Designing a minibinder against a glycerol-3-phosphate responsive antiterminator

The target is the glycerol-3-phosphate responsive antiterminator from Clostridia.

Target sequence: MNETEITEDLKSFPVIPAIRDVNRLDTAISKMSKCIFLLTGNILNIKNIVEHVKRADKRVFLHIDLLEGISKDGMGIKYIAQEIKPDGIITTRANLVNYAKSEGLFTIQRIFVLDSLAVDTAEKSVRNVNPDAIEILPAVIPKVIARVCQRVRHPVIAGGLIEDIDEVEAALREGALAISVTKEDIWDYTF

Starting binder, the first baseline: MKMTREELRKELLRLIEKYGTDIDEDLAIDFYFSLDNENGNDDVSDEEMEEYLELFEEVARELR

All structures and binding outcomes described here come from a model, and none has been measured.

1. What does the change L27F, in the binder's second helix, do? Prediction: Binding is reduced, and the starting design stays the baseline. L27 rests against target F112, whereas the F27 design cannot be placed on the target with confidence. Both side chains are hydrophobic, so the ring's size or shape may be the obstacle.

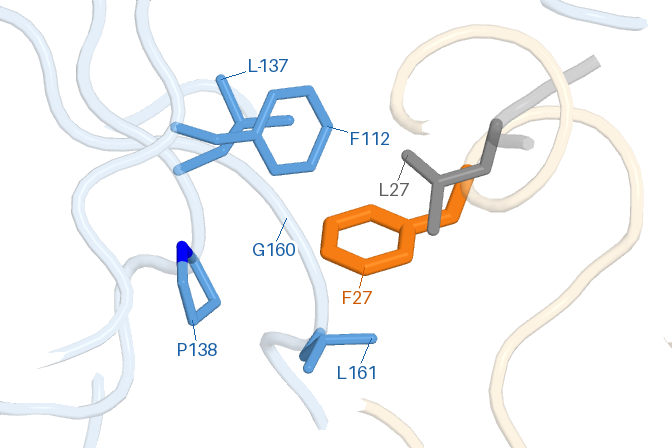
L27F near target F112, P138 and L161, with the old side chain gray, the new one orange and target residues blue. In every panel, a dashed line is a polar contact in that particular model; only those that persist from model to model count as bonds in the text.

2. How does the binder fare with L15Y + D26Y + D30T + S34M? Prediction: It comes out far behind. In the baseline, L15 and S34 touch target F112, while D26 and D30 form salt bridges with target R20 and R110, respectively. The new design has no reliable pose. Removing two acids while adding bulk plausibly hurts, but no single change can be blamed.

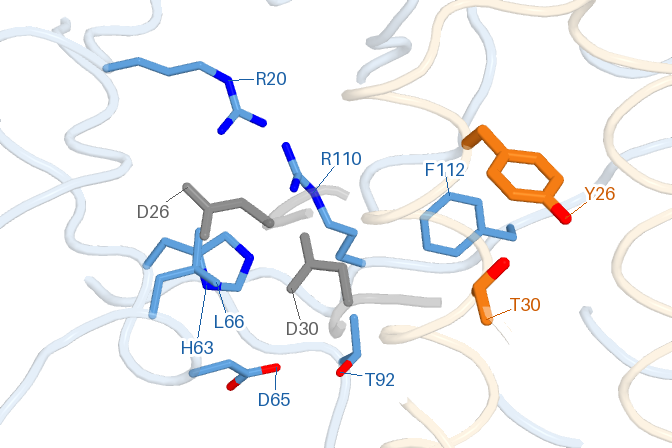
D30T and D26Y, laid onto the earlier design's pose, near target R20, H63, L66 and R110.

3. What follows from K18W in the first helix? Prediction: Binding is improved, and W18 enters the baseline. The lysine lies against target L114 and I141. Tryptophan keeps both contacts, reaches target V140 and hydrogen bonds to the L114 backbone, suggesting that a broad ring with an NH donor suits these hydrophobic loops. Elsewhere, binder S34 gains a hydrogen bond to the backbone of target F112, and binder N37 loses one to that of target T92.

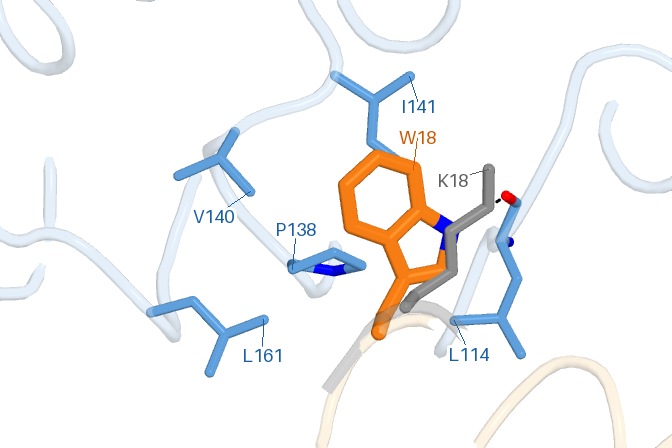
K18W beside target L114, V140 and I141.

4. How does a different aromatic compare, as in W18Y? Prediction: This design is expected to be a weaker binder, so W18 stays. Tyrosine touches target I141 but gives up V140, L114 and the backbone hydrogen bond. Aromatic character alone appears insufficient to span this patch.

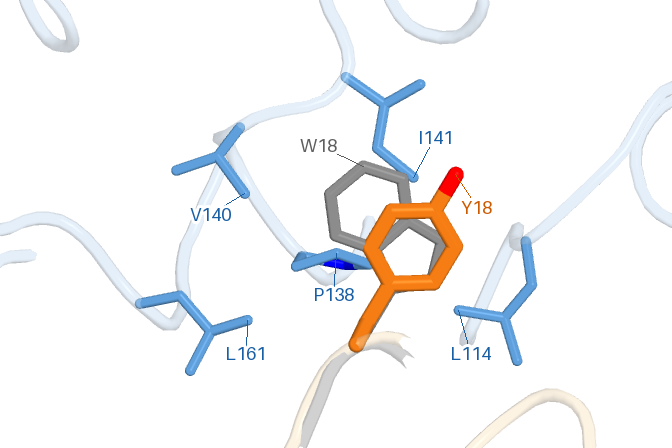
W18Y beside target L114, V140 and I141.

5. What is the effect of L15F, also in the first helix? Prediction: The design is inferior by the score, and L15 is retained. Either side chain contacts target F112 and L114. The only loss is a distant hydrogen bond from binder N41 to the backbone of target A94, so the local contacts do not explain the result.

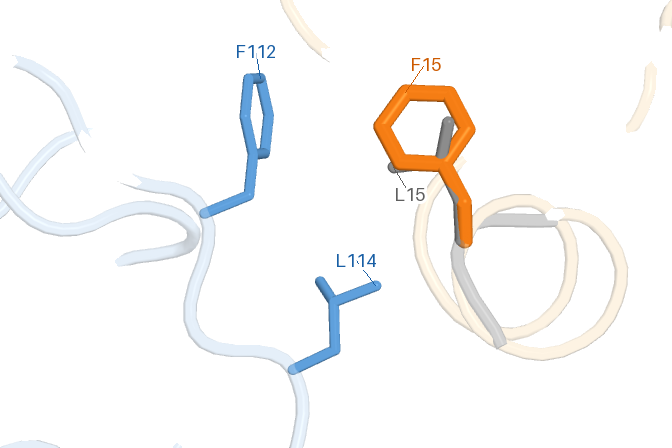
L15F with target F112 and L114.

6. Where does Y19M + D30S + N37T + N41D stand against the baseline? Prediction: It comes out behind and is set aside. Binder M19 keeps the tyrosine's partners and adds target L114. Binder S30 hydrogen bonds to target H63 and R110 but cannot make the aspartate's salt bridge. Binder T37 has no lasting contact, and D41 loses the asparagine's hold on target R93 and A94. The pose also shifts, leaving the cause hard to assign.

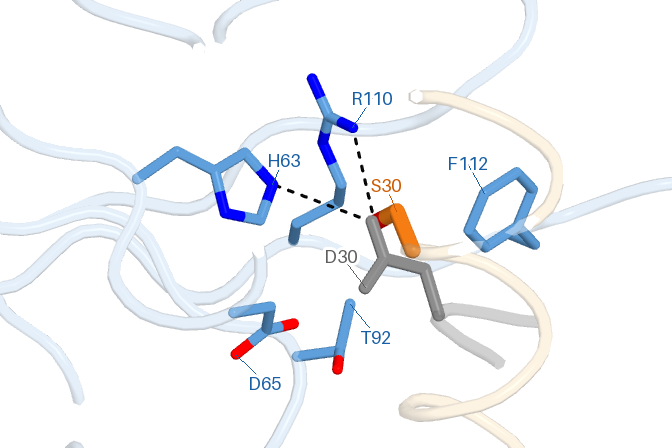
D30S among target H63, D65, R110 and F112.

7. What happens when D30K reverses a charge in the second helix? Prediction: Binding is greatly reduced, and D30 stays. The aspartate sits close to the like charge of target D65, but it also hydrogen bonds to target H63 and pairs with R110. With lysine, the model finds no dependable pose. Pairing with the arginine probably matters more than relieving repulsion between the acids.

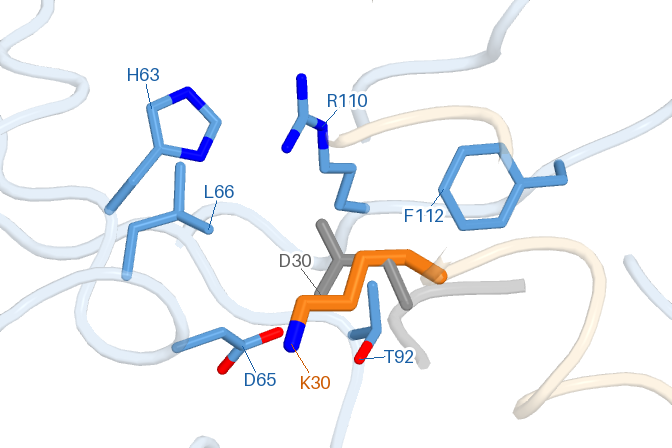
D30K among target H63, D65 and R110.

8. What does Y19V do in the first helix? Prediction: The change is severely damaging and is dropped. Y19 lies against target F112, P138 and L161, while the valine design has no trustworthy placement. A short, branched side chain probably fills too little of this hydrophobic site.

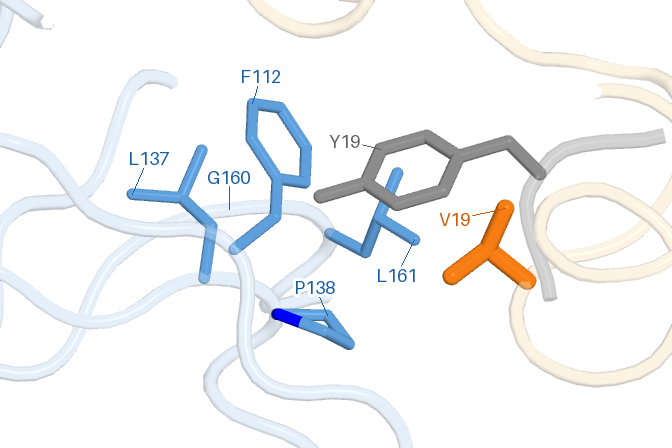
Y19V near target F112, P138 and L161.

9. How does N37D, in the second helix, affect binding? Prediction: Binding is reduced, leaving the baseline as it is. N37 only grazes target S125, and aspartate finds no steady partner. Binder S34 and N41 lose their hydrogen bonds to the target backbone at F112 and A94, so the cost may be indirect.

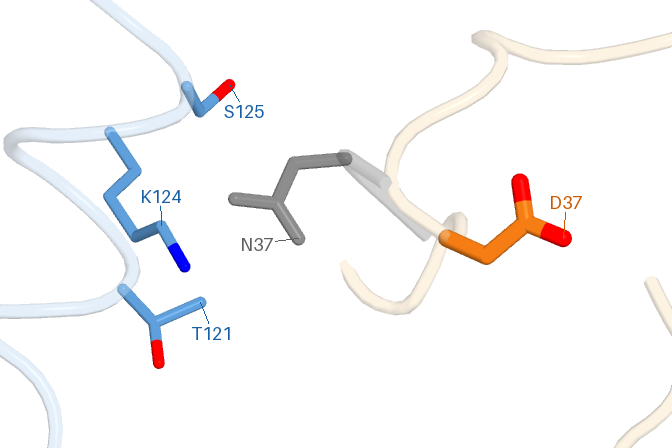
N37D near target T121, K124 and S125.

10. What comes of combining W18K + Y19V + I29K + N37D? Prediction: The design is expected to be a weaker binder and is not kept. Binder K18 retains only its packing against target L114, V19 loses target F112, and D37 has no stable contact. Binder K29 reaches target L66, and the pose shifts. Thinner hydrophobic packing may account for the loss, though the contacts do not explain why it is milder than with Y19V alone.

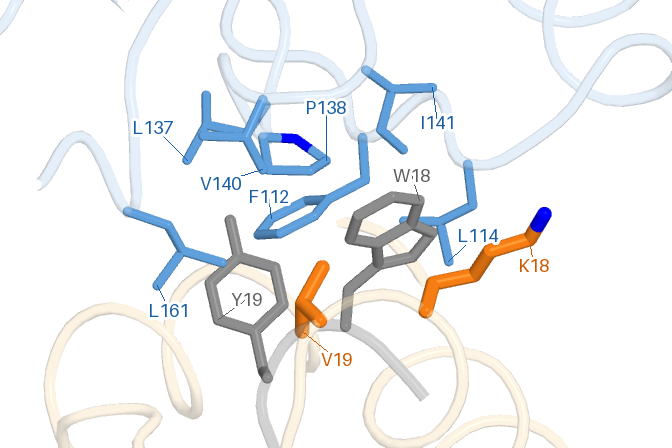
Y19V and W18K with target F112, L114, P138, I141 and L161.

11. What is the result of F33K in the second helix? Prediction: Binding is essentially unchanged, and the baseline keeps F33. Like phenylalanine, lysine lies along target R93, and it adds hydrogen bonds to that residue and to the backbone of target D65. Binder D36 gains a salt bridge to target R93, but binder Y19 and S34 each lose an interaction with target F112. Gains and losses may roughly cancel.

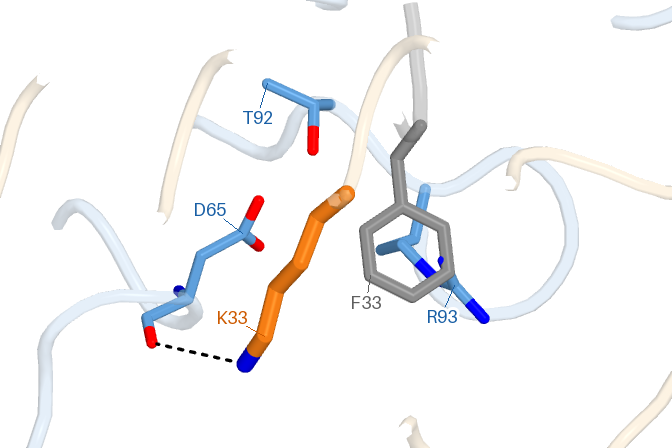
F33K beside target D65, T92 and R93.

12. How does the binder respond to Y19L? Prediction: It falls far behind the baseline. The tyrosine's packing against target F112, P138 and L161 gives way to an uncertain pose. Leucine is hydrophobic and larger than valine, which suggests that the site needs more reach or a flatter shape than either offers.

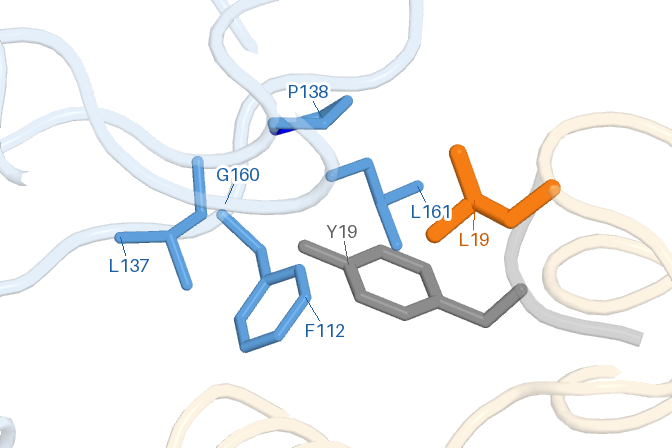
Y19L near target F112, P138 and L161.

13. What if Y19F removes just the hydroxyl? Prediction: The design is inferior by the score, so Y19 remains. Phenylalanine keeps the tyrosine's partners and adds target L137, while binder W18 gains target L161. The loss is smaller than with valine or leucine alone, consistent with a useful ring. The hydroxyl seems to matter too, although the contacts do not show why.

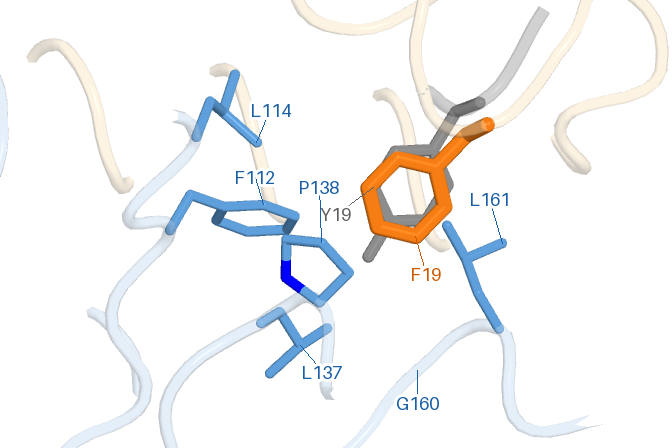
Y19F with target F112, L137, P138 and L161.

14. What does the longer acid of N37E do? Prediction: The change is damaging and is not adopted. Glutamate settles against target T121 and S125, where asparagine merely brushes the latter. Binder N41, however, loses its contacts with target R93 and A94. Since N37D also reduces predicted binding, negative charge may be unwelcome at this position.

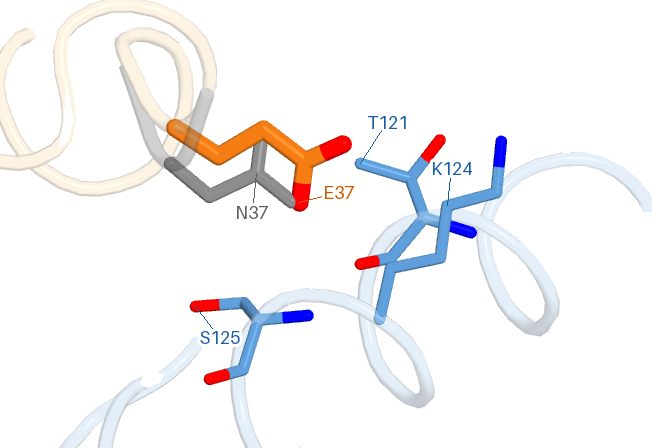
N37E near target T121, K124 and S125.

15. How does E38Q, at the next position in the helix, compare with the baseline? Prediction: Binding is greatly improved, and Q38 joins W18 in the baseline. Glutamate has no steady target contact. Glutamine fits against target I111, T121 and A122, hydrogen bonding to T121 and the F112 backbone. A neutral amide is easier to bury than a carboxylate and can donate hydrogen bonds, which probably explains the gain. Binder N37 also bonds to target S125, while binder N41 lets go of target R93 and A94.

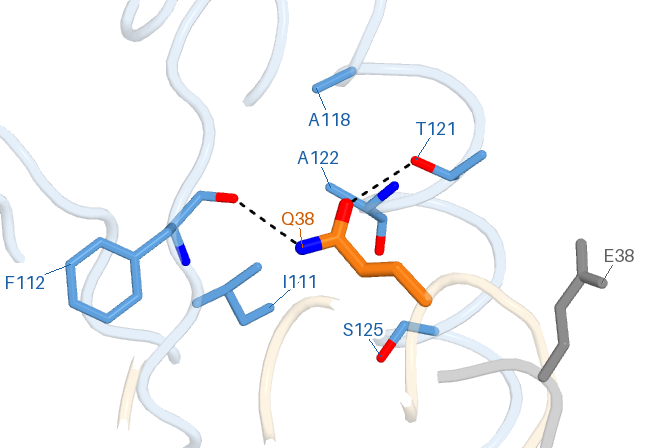
E38Q, with the old binder laid onto the new pose, among target I111, F112, T121 and A122.

16. What is the outcome of R14K + I29K + F33L + N37S? Prediction: The design comes out ahead and becomes the baseline. Binder K14 keeps the salt bridge to target D115 and adds L114, while binder K29 reaches target L66. Binder L33 touches target D65 and R93, bonding to the arginine through its own backbone. Binder S37 trades a hydrogen bond with target S125 for bonds to the backbone of T92 and A94, and binder D36 pairs with target R93. A closer fit there may outweigh the hydrogen bonds that binder S34 and Q38 lose to target F112, but credit belongs to the changes as a group.

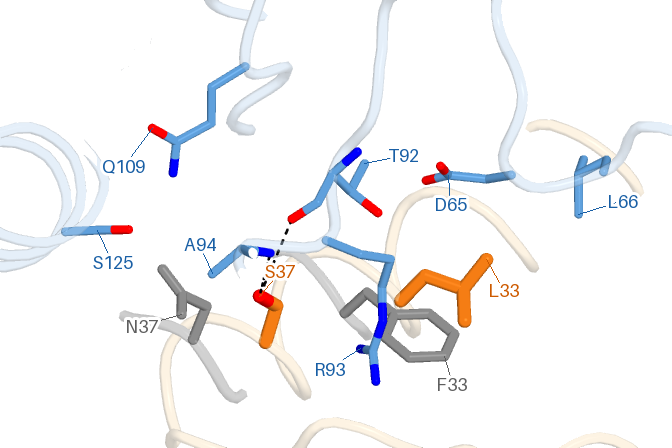
N37S and F33L with target D65, T92, R93, A94 and S125.

17. What happens when Y19R adds a charge to the first helix? Prediction: The design is expected to be a much weaker binder, and Y19 is kept. In this baseline, tyrosine contacts target P138 and L161. Arginine keeps L161 and forms a salt bridge with target E163, but leaves P138, and binder W18 stops packing against target L114. The ion pair apparently cannot repay the lost hydrophobic contact.

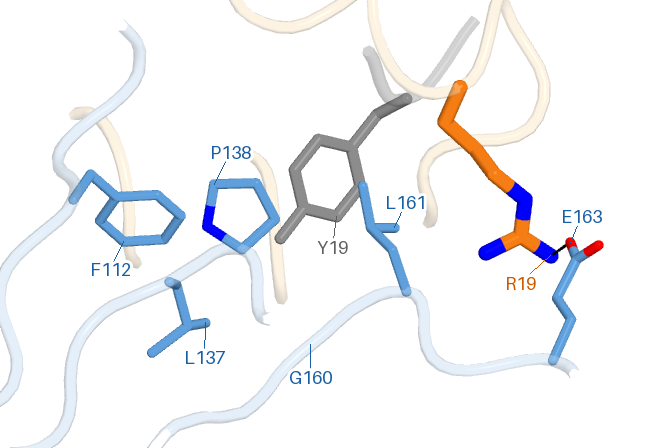
Y19R near target P138, L161 and E163.

18. How does W18H + S37Y + D42M + V44A fare? Prediction: It is far inferior by the score and is discarded. Binder H18 keeps the hydrogen bond to target L114 but misses V140. Binder Y37 touches target A94 and V129 without the serine's hydrogen bonds. In the binder's loop, M42 keeps target N95 but loses R93, and A44 makes no steady contact. Binder L33, D36 and N41 also lose polar links to target R93. The unravelling of that network is a plausible cause, though the changes cannot be separated.

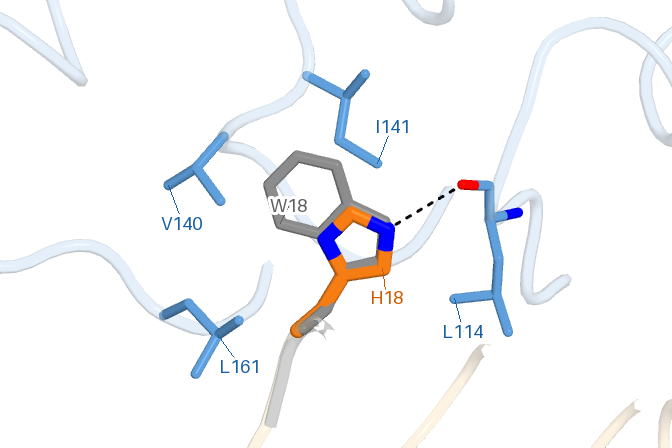
W18H beside target L114, V140 and I141.

The best design overall is design 16, which carries R14K + K18W + I29K + F33L + N37S + E38Q and is predicted to bind far better than the start.

Final sequence: MKMTREELRKELLKLIEWYGTDIDEDLAKDFYLSLDSQNGNDDVSDEEMEEYLELFEEVARELR

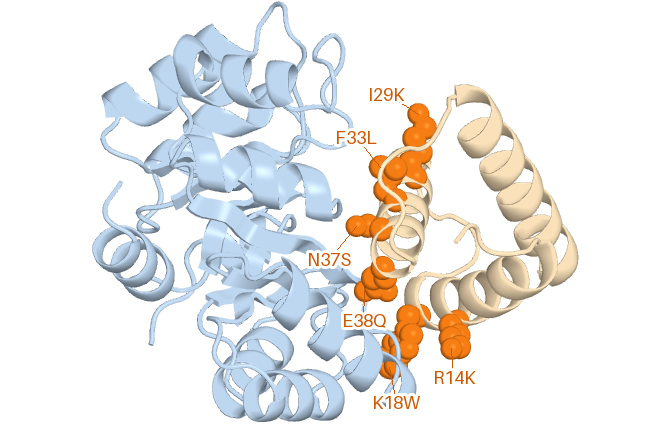
The whole final complex, with the target pale blue, the binder pale orange and side chains that differ from the start as orange spheres.

The predictions favor a binder that covers the target's hydrophobic surface with closely matched side chains. Binder L15, L27 and F31 gather around target F112, W18 spans target L114, V140 and I141, and Y19 meets target P138 and L161. Tryptophan is the preferred residue among those tried at binder position 18, as is tyrosine at 19.

Among the binder's polar positions, the predictions favor an acid at 30, facing target H63 and R110, and a neutral amide at 38, the most advantageous single change. Binder K14, K29, L33 and S37 are favored as a set, with the small serine reaching the target backbone. Salt bridges from binder K14, D24 and D36 to target D115, R20 and R93, respectively, accompany this arrangement.

The changes predicted to be damaging, and so the ones to avoid in the binder, are phenylalanine at 15 or 27, a smaller residue at 18, a branched aliphatic or arginine at 19, lysine at 30, and an acid at 37 or 38. An added contact does not by itself improve predicted binding, particularly when it costs hydrophobic packing elsewhere.